# Refining a minibinder against ATP synthase subunit delta

Our target is bacterial ATP synthase subunit delta: MVRSQEIARRYAEALYEVAVDADALEAVQGDLAEITQGLGENEEVQRFLSHPLVPRDAKSALLTAAFPDLTEWVGRFVDVLIRHQRERYIDLIWEQFVALRNAREGRLPVRIDSARPLSEQDRQRVQAKLEGAWNRPVVLHEQIDPTLLGGVRIEVNGRVVDGSIRLRLDQLQQQLQE

Our starting point is a three-helix minibinder of 71 residues: QSEKEELKELIRILLKILLIIAKKQKEKGNPEAKKPLKEVLKALQKFMKEYGIDPSEFKEDFEEIEKIIKQ

This is the structural model for those sequences.
């Protein structure tokens, strides 16, 4: 586990370089996102893929059947991961790939938690306001958190810009809990 | 043997996953999934033979997936 992020970063850097050379960054990122989402929805698939008794051919065929439209580059990349028994890192690799792309493009990743989905208009207003405040292109990552009592919670560079009543209640609870 | 029972559980999990995949790809009208699905089923039959697992224990699951593939 200590080496998980280092391993994932190296794979992400290699895939990023291939995607840049092929002018396929958007397609490759989309493929990784699709795989990560599909695997995250089913723990049993993850358990199957990581099991040492499962033949490599079965793992490869399963992923090809689940994602038959992968780009050539991602398909080959997944085969490499399975050959080296690193398929369990796919979600971390996706996270590192997105982070690398954002850094290289100068984009600021911002996470928004809200009790309900933002309208497209609200999403655009928030994006424009953040881009004005930080003077950088912004990539919004929305997440629904029904525990928010009102407003939104915004996280920039790992720092929370608090518009959530829930966070303030949690902070008070921690201060009172000794 | 407990290893054999673990392998049977893995087979059940795989067949459940394959059914979900087959249904999703059929709903999308994606014929590209047919060949990979057949490849997984073939690999699974070979796996069962290697470990002495009776394929009849999973006959209904195989047939359900095969039916979707043939459509």
């Amino acid at each position: 586990m200590v080496r998980s992020q280092e391993i994932a970063r190296r794979y992400a850097e290699a895939l990023y370089e291939v995607a840049v050379d092929a002018d396929a960054l958007e397609a490759v990122q989309g493929d990784l996102a699709e795989i990560t989402q599909g695997l995250g929805e089913n723990e049993e698939v993850q358990r199957f893929l990581s099991h040492p008794l499962v033949p490599r051919d079965a793992k490869s065929a399963l992923l090809t059947a689940a994602f038959p439209d992968l780009t050539e580059w991602v398909g080959r990349f997944v085969d490499v991961l399975i050959r080296h028994q690193r398929e369990r890192y796919i979600d971390l690799i996706w996270e590192q790939f997105v982070a690398l792309r954002n850094a290289r493009e100068g984009r600021l990743p911002v996470r928004i938690d809200s009790a309900r989905p933002l309208s497209e208009q609200d999403r655009q207003r928030v994006q424009a306001k953040l881009e004005g405040a930080w003077n950088r292109p912004v990539v919004l990552h929305e997440q629904i958190d029904p525990t928010l009592l009102g407003g939104v919670r915004i996280e920039v560079n790992g720092r929370v810009v608090d518009g959530s009543i829930r966070l303030r209640l949690d902070q008070l609870q921690q201060q009172l809990q000794e | 043997q407990s290893e054999k029972e673990e392998l049977k559980e893995l087979i059940r999990i795989l067949l459940k996953i394959l059914l979900i995949i087959a249904k999703k790809q059929k709903e999308k009208g994606n014929p590209e999934a047919k060949k990979p699905l057949k490849e997984v089923l073939k690999a699974l039959q070979k796996f069962m033979k290697e470990y002495g697992i009776d394929p009849s224990e999973f006959k209904e699951d195989f047939e359900e997936i095969e039916k979707i593939i043939k459509q």

The site runs from target N42 to D69. Its helices offer nonpolar V45, F48, A61, L62 and A65, a loop carries H51, L53, V54 and P55, and its charged residues include E44, R47 and D69.

Every structure and binding effect here is predicted; nothing is measured. We compare each design with the incumbent, the best so far. Replacements are always in the binder.

## 1. I13S and E32K

We begin by making I13 small and polar and reversing the charge of E32. The starting binder cannot be placed reliably, so their contacts are unknown.

The pair is predicted to strengthen binding greatly, and we keep both. S13 only grazes target E44 and R47, while K32 rests on target P68 and forms a salt bridge with D69. Turning repulsion into attraction plausibly helps, but neither replacement is tested alone.

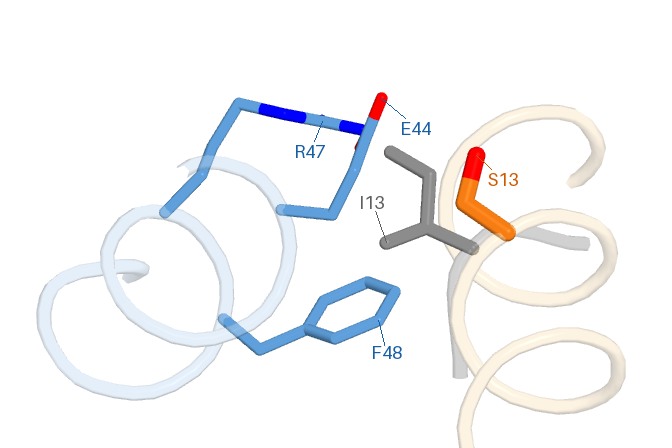
I13S beside target E44, R47 and F48, with the old side chain gray, the new one orange and target residues blue. Only one of the repeated predictions is pictured each time, with dashes for its possible hydrogen bonds; the text counts only contacts that most of the models share.

## 2. L14E and K32D

Now two positions turn acidic: L14, which lies against target F48 and L62, and K32, the partner of target D69.

This design comes out far behind in the prediction, with no dependable pose. Burying a charge could be responsible, as could setting acid against acid.

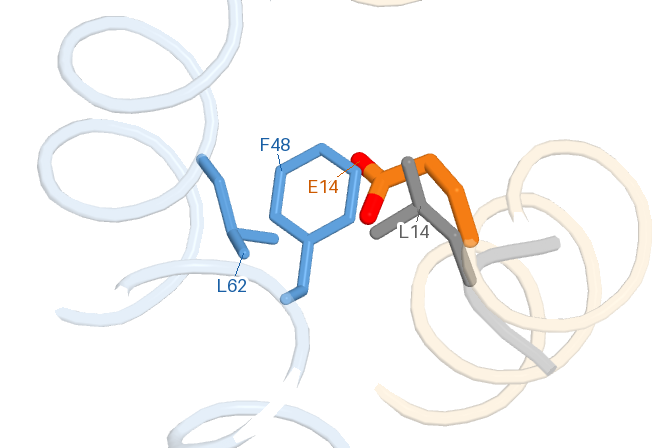
L14E beside target F48 and L62.

## 3. L10F, I21Q, E39M and V40P

Consider four positions together. L10 contacts target F48 and H51, I21 target A65 and A66, and V40 target A61 and L62; E39 just brushes target A61.

The result is far inferior by the score and cannot be placed reliably. Proline may disrupt the second helix, and glutamine may suit the alanine patch poorly, but we cannot apportion blame.

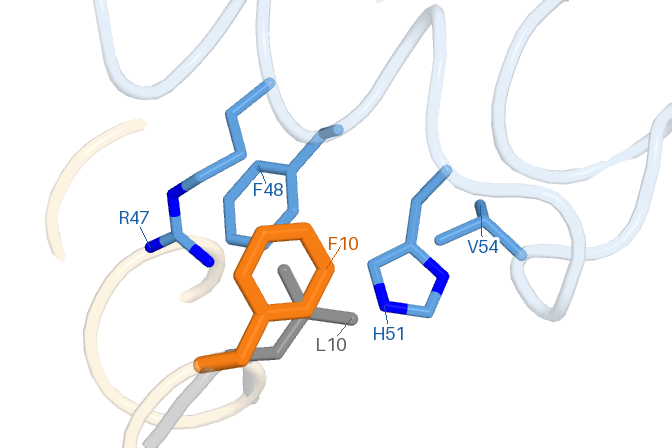
L10F, laid onto the earlier design's pose, with target R47, F48, H51 and V54.

## 4. V40L

Here V40, which sits against target A61 and L62, grows by one carbon.

That is predicted to weaken binding, so the incumbent stays. L40 keeps both contacts and adds target A58, which does not explain the loss. Perhaps leucine fits awkwardly in these particular surroundings.

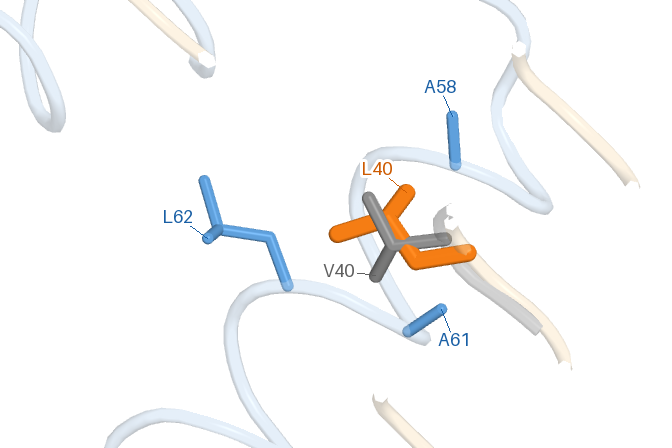
V40L beside target A58, A61 and L62.

## 5. L7V

Next we shorten L7, which leans on target L53.

The design comes out ahead in the prediction and becomes the incumbent. V7 hardly reaches L53, but binder E6 now contacts target L53 and H51, hydrogen bonding to the histidine, while binder V40 loses target L62. The smaller side chain may let the first helix settle differently against the loop.

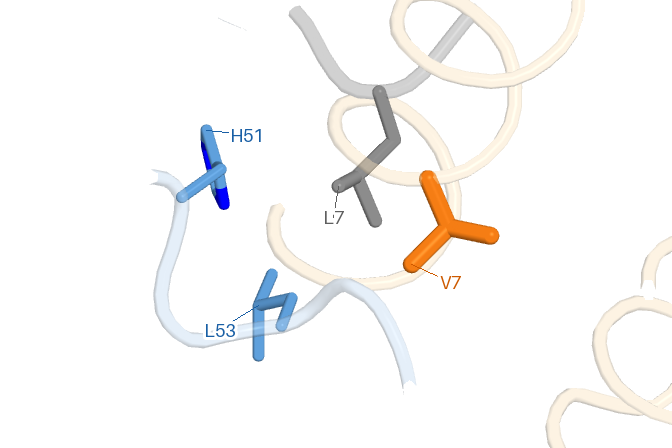
L7V beside target H51 and L53.

## 6. E3D, L10I, I17V and K32R

Each replacement here stays within its chemical family. E3 touches target L53, L10 target H51 and V54, and I17 target E44 and V45; K32 pairs with target D69.

The prediction is about level, and we keep the incumbent. D3 lets go, I10 meets target F48, H51 and L53, V17 meets target E44 and F48, and R32 preserves the salt bridge. Similar chemistry seems tolerated, though opposing effects could cancel.

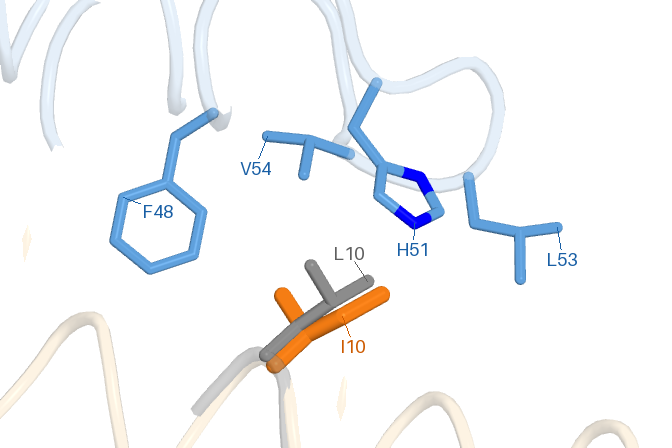
L10I beside target F48, H51, L53 and V54.

## 7. L14I, P36A and V40L

Now we reshape three nonpolar contacts: L14 on target F48 and L62, P36 on target T64 and A65, and V40 on target A61.

By the score this is roughly a tie, so nothing carries forward. I14 adds target V45, A36 keeps proline's partners, and L40 adds target A58 and L62. The salt bridge to target D69 disappears, however, possibly offsetting the extra packing.

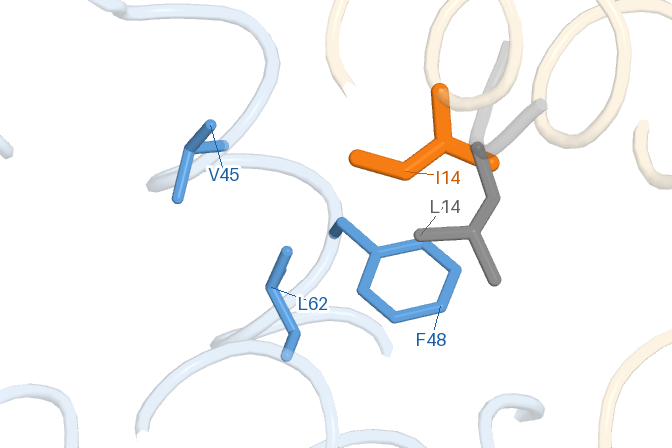
L14I beside target V45, F48 and L62.

## 8. E6Y, I17F, K32I and P36W

This design introduces three aromatic side chains and an isoleucine. Beforehand, E6 hydrogen bonds to target H51, I17 touches target E44 and V45, K32 pairs with target D69, and P36 lies on target T64 and A65.

Predicted binding weakens sharply, and no convincing pose emerges. Crowding and lost polar partnerships are both reasonable suspects.

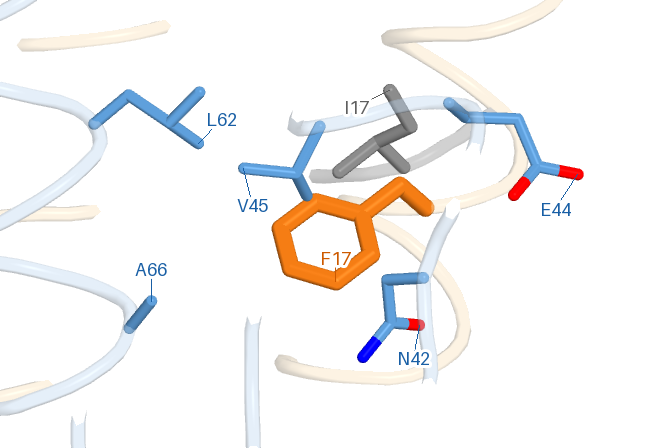
I17F beside target N42, E44, V45, L62 and A66.

## 9. E3I, L14A and Q25A

E3, on target L53, becomes nonpolar. Alanine replaces both L14, on target F48 and L62, and Q25, on target P68.

The design is superior by the score and takes over as incumbent. I3 only skims target L53, A14 retains target F48, and A25 has no lasting contact. Look at the neighbours, though: binder S13 packs against target E44, binder K16 forms a salt bridge with it, and binder I17 reaches target L62. Together, the replacements may let the first helix sit closer.

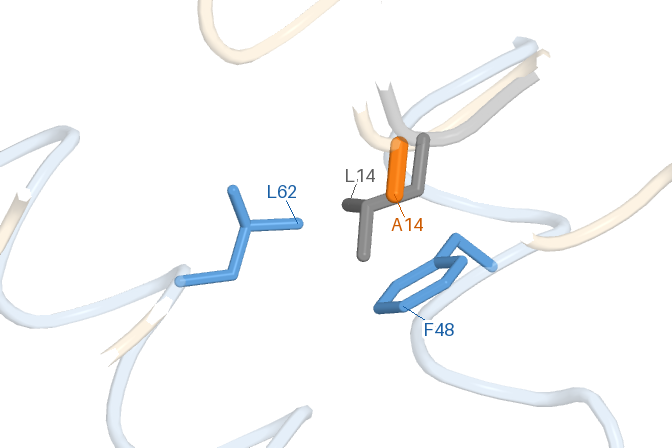
L14A beside target F48 and L62.

## 10. A14I

What happens if we enlarge only A14, which touches target F48?

The design falls far behind in the prediction. I14 adds target L62, but binder I17 loses it, and the salt bridge from binder K16 to target E44 breaks. In this setting, the branched side chain may push its neighbours away from their partners.

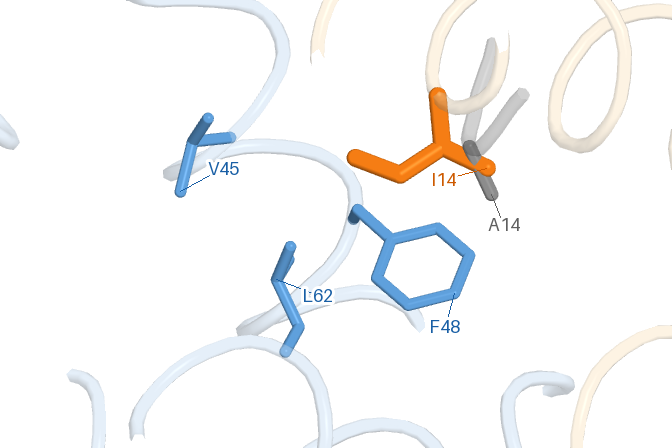
A14I beside target V45, F48 and L62.

## 11. E6F, S13K, A14Y and F47S

E6 and S13 hydrogen bond to target H51 and E44, respectively. A14 touches target F48, and binder F47 covers target L53, V54 and P55.

Replacing all four is predicted to weaken binding greatly, leaving the pose uncertain. Lost hydrogen bonds, a bulky tyrosine and the removal of a ring from the target's loop could each contribute.

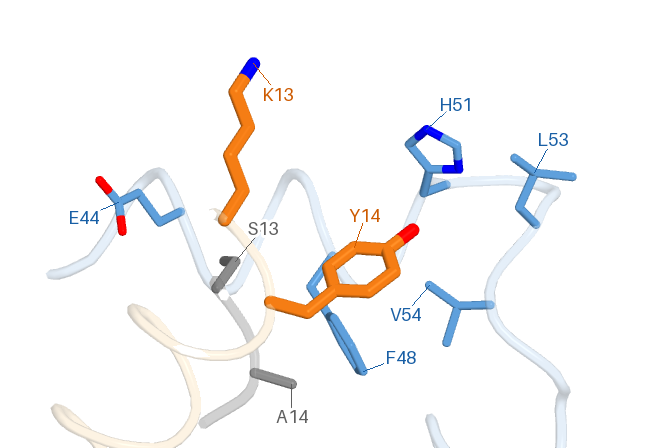
A14Y and S13K beside target E44, F48, H51, L53 and V54.

## 12. E39K

We reverse the charge of E39, which just brushes target A61.

Predicted binding is essentially unchanged, and the incumbent stays. K39 makes the same glancing contact, so charge probably matters little here.

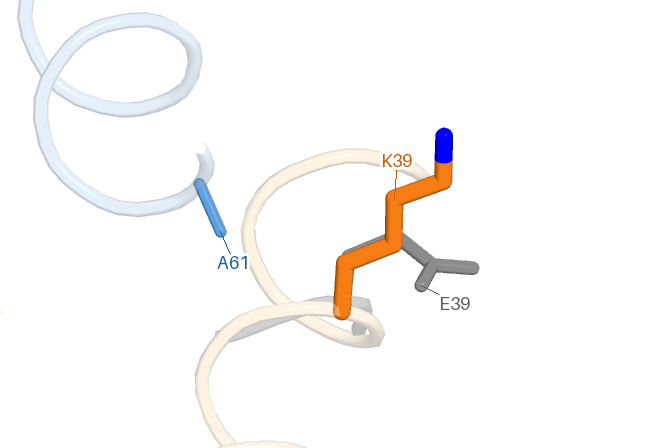
E39K beside target A61.

## 13. E6Y, L10S and E50Y

Tyrosine replaces E6, which contacts target H51 and L53, and E50, which grazes target P55. Serine replaces L10, which nestles against target F48, H51 and V54.

By the score this is far inferior, and the binder has no reliable placement. Serine probably cannot supply leucine's packing, and the hydrogen bond from E6 may be missed, though neither effect is isolated.

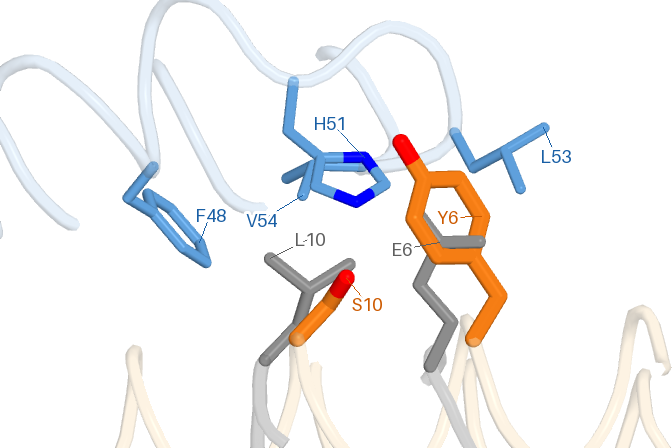
L10S and E6Y beside target F48, H51, L53 and V54.

## 14. V7L, A14I, P36A and V40L

Here V7 skims target L53, A14 touches target F48, P36 meets target T64 and A65, and V40 meets target A61 and L62.

The combination comes out ahead in the prediction, and we keep all four. L7 rests on target L53, I14 on target V45 and F48, and L40 on target A58, A61 and L62; A36 keeps proline's partners.

Recall that A14I and V40L each lose alone, and V7L undoes an earlier gain. Removing proline may help the helices accommodate larger side chains, but design 7 also has A36 and only ties, so the wider context seems to matter.

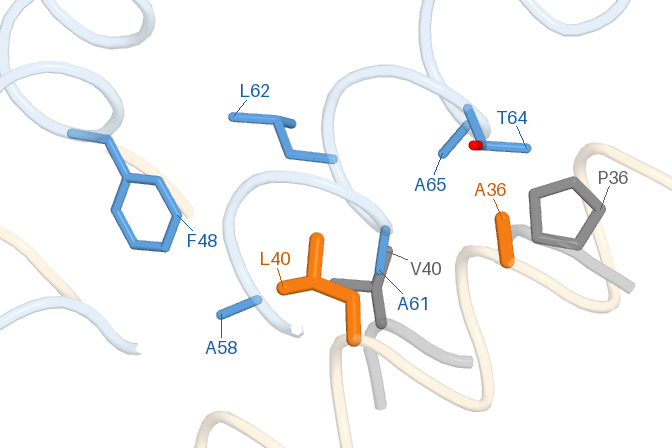
V40L and P36A beside target F48, A58, A61, L62, T64 and A65.

## 15. P31E, E60D and K70N

Now we change P31 in the second helix and E60 and K70 in the third. None has lasting contact with the target.

The prediction stays about level, and the incumbent remains. The new residues also make no stable contact, which likely explains the tie.

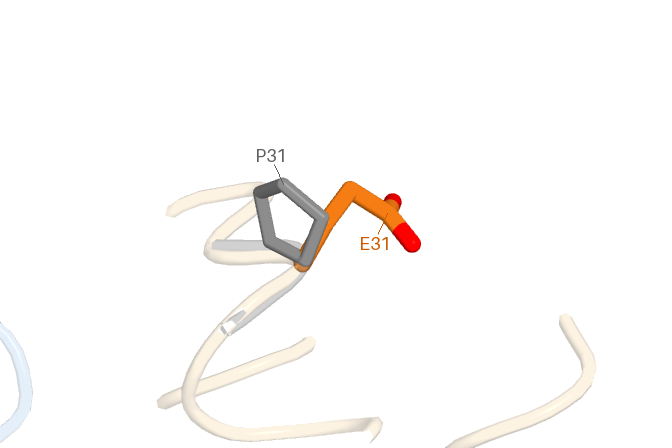
P31E, with no target residue close enough to draw.

## What this target wants

Our best is design 14, predicted to bind far better than the start: QSIKEELKELIRSILKILLIIAKKAKEKGNPKAKKALKELLKALQKFMKEYGIDPSEFKEDFEEIEKIIKQ

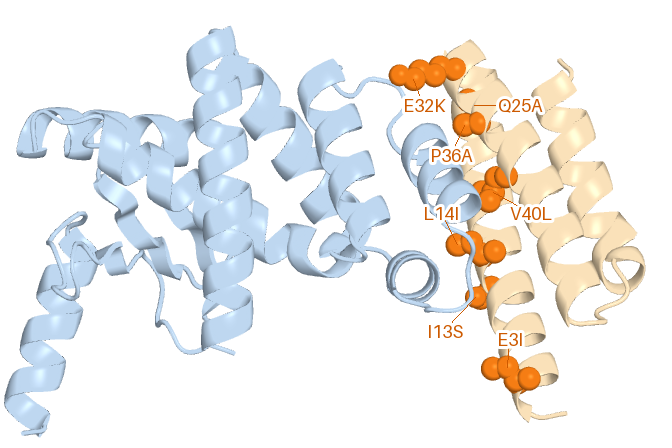
The final complex, with the target pale blue, the binder pale orange and side chains that differ from the start as orange spheres.

The predictions favor a largely nonpolar face built from two helices. Binder L10, I14 and L44 gather around target F48. Binder I3, L7, F47 and Y51 cover target L53, with F47's ring extending to target V54 and P55. Aliphatic binder residues I21, A36, L37, L40 and A43 meet the alanine-rich target helix.

At the rim, the favored design has polar partners: binder E6 hydrogen bonds to target H51, and binder N30 to target D69. It also keeps a small S13 beside target E44 and a positive K32, which ends up against target T64.

The predictions argue against acids at binder positions 14 and 32, aromatics at 6, 10, 14, 17 and 36, polar residues at 10, 21 and 47, and proline at 40, although all of that evidence comes from combined replacements. Finally, they favor choosing side-chain sizes at 7, 14, 36 and 40 together, because a replacement that loses alone can belong to a better combination.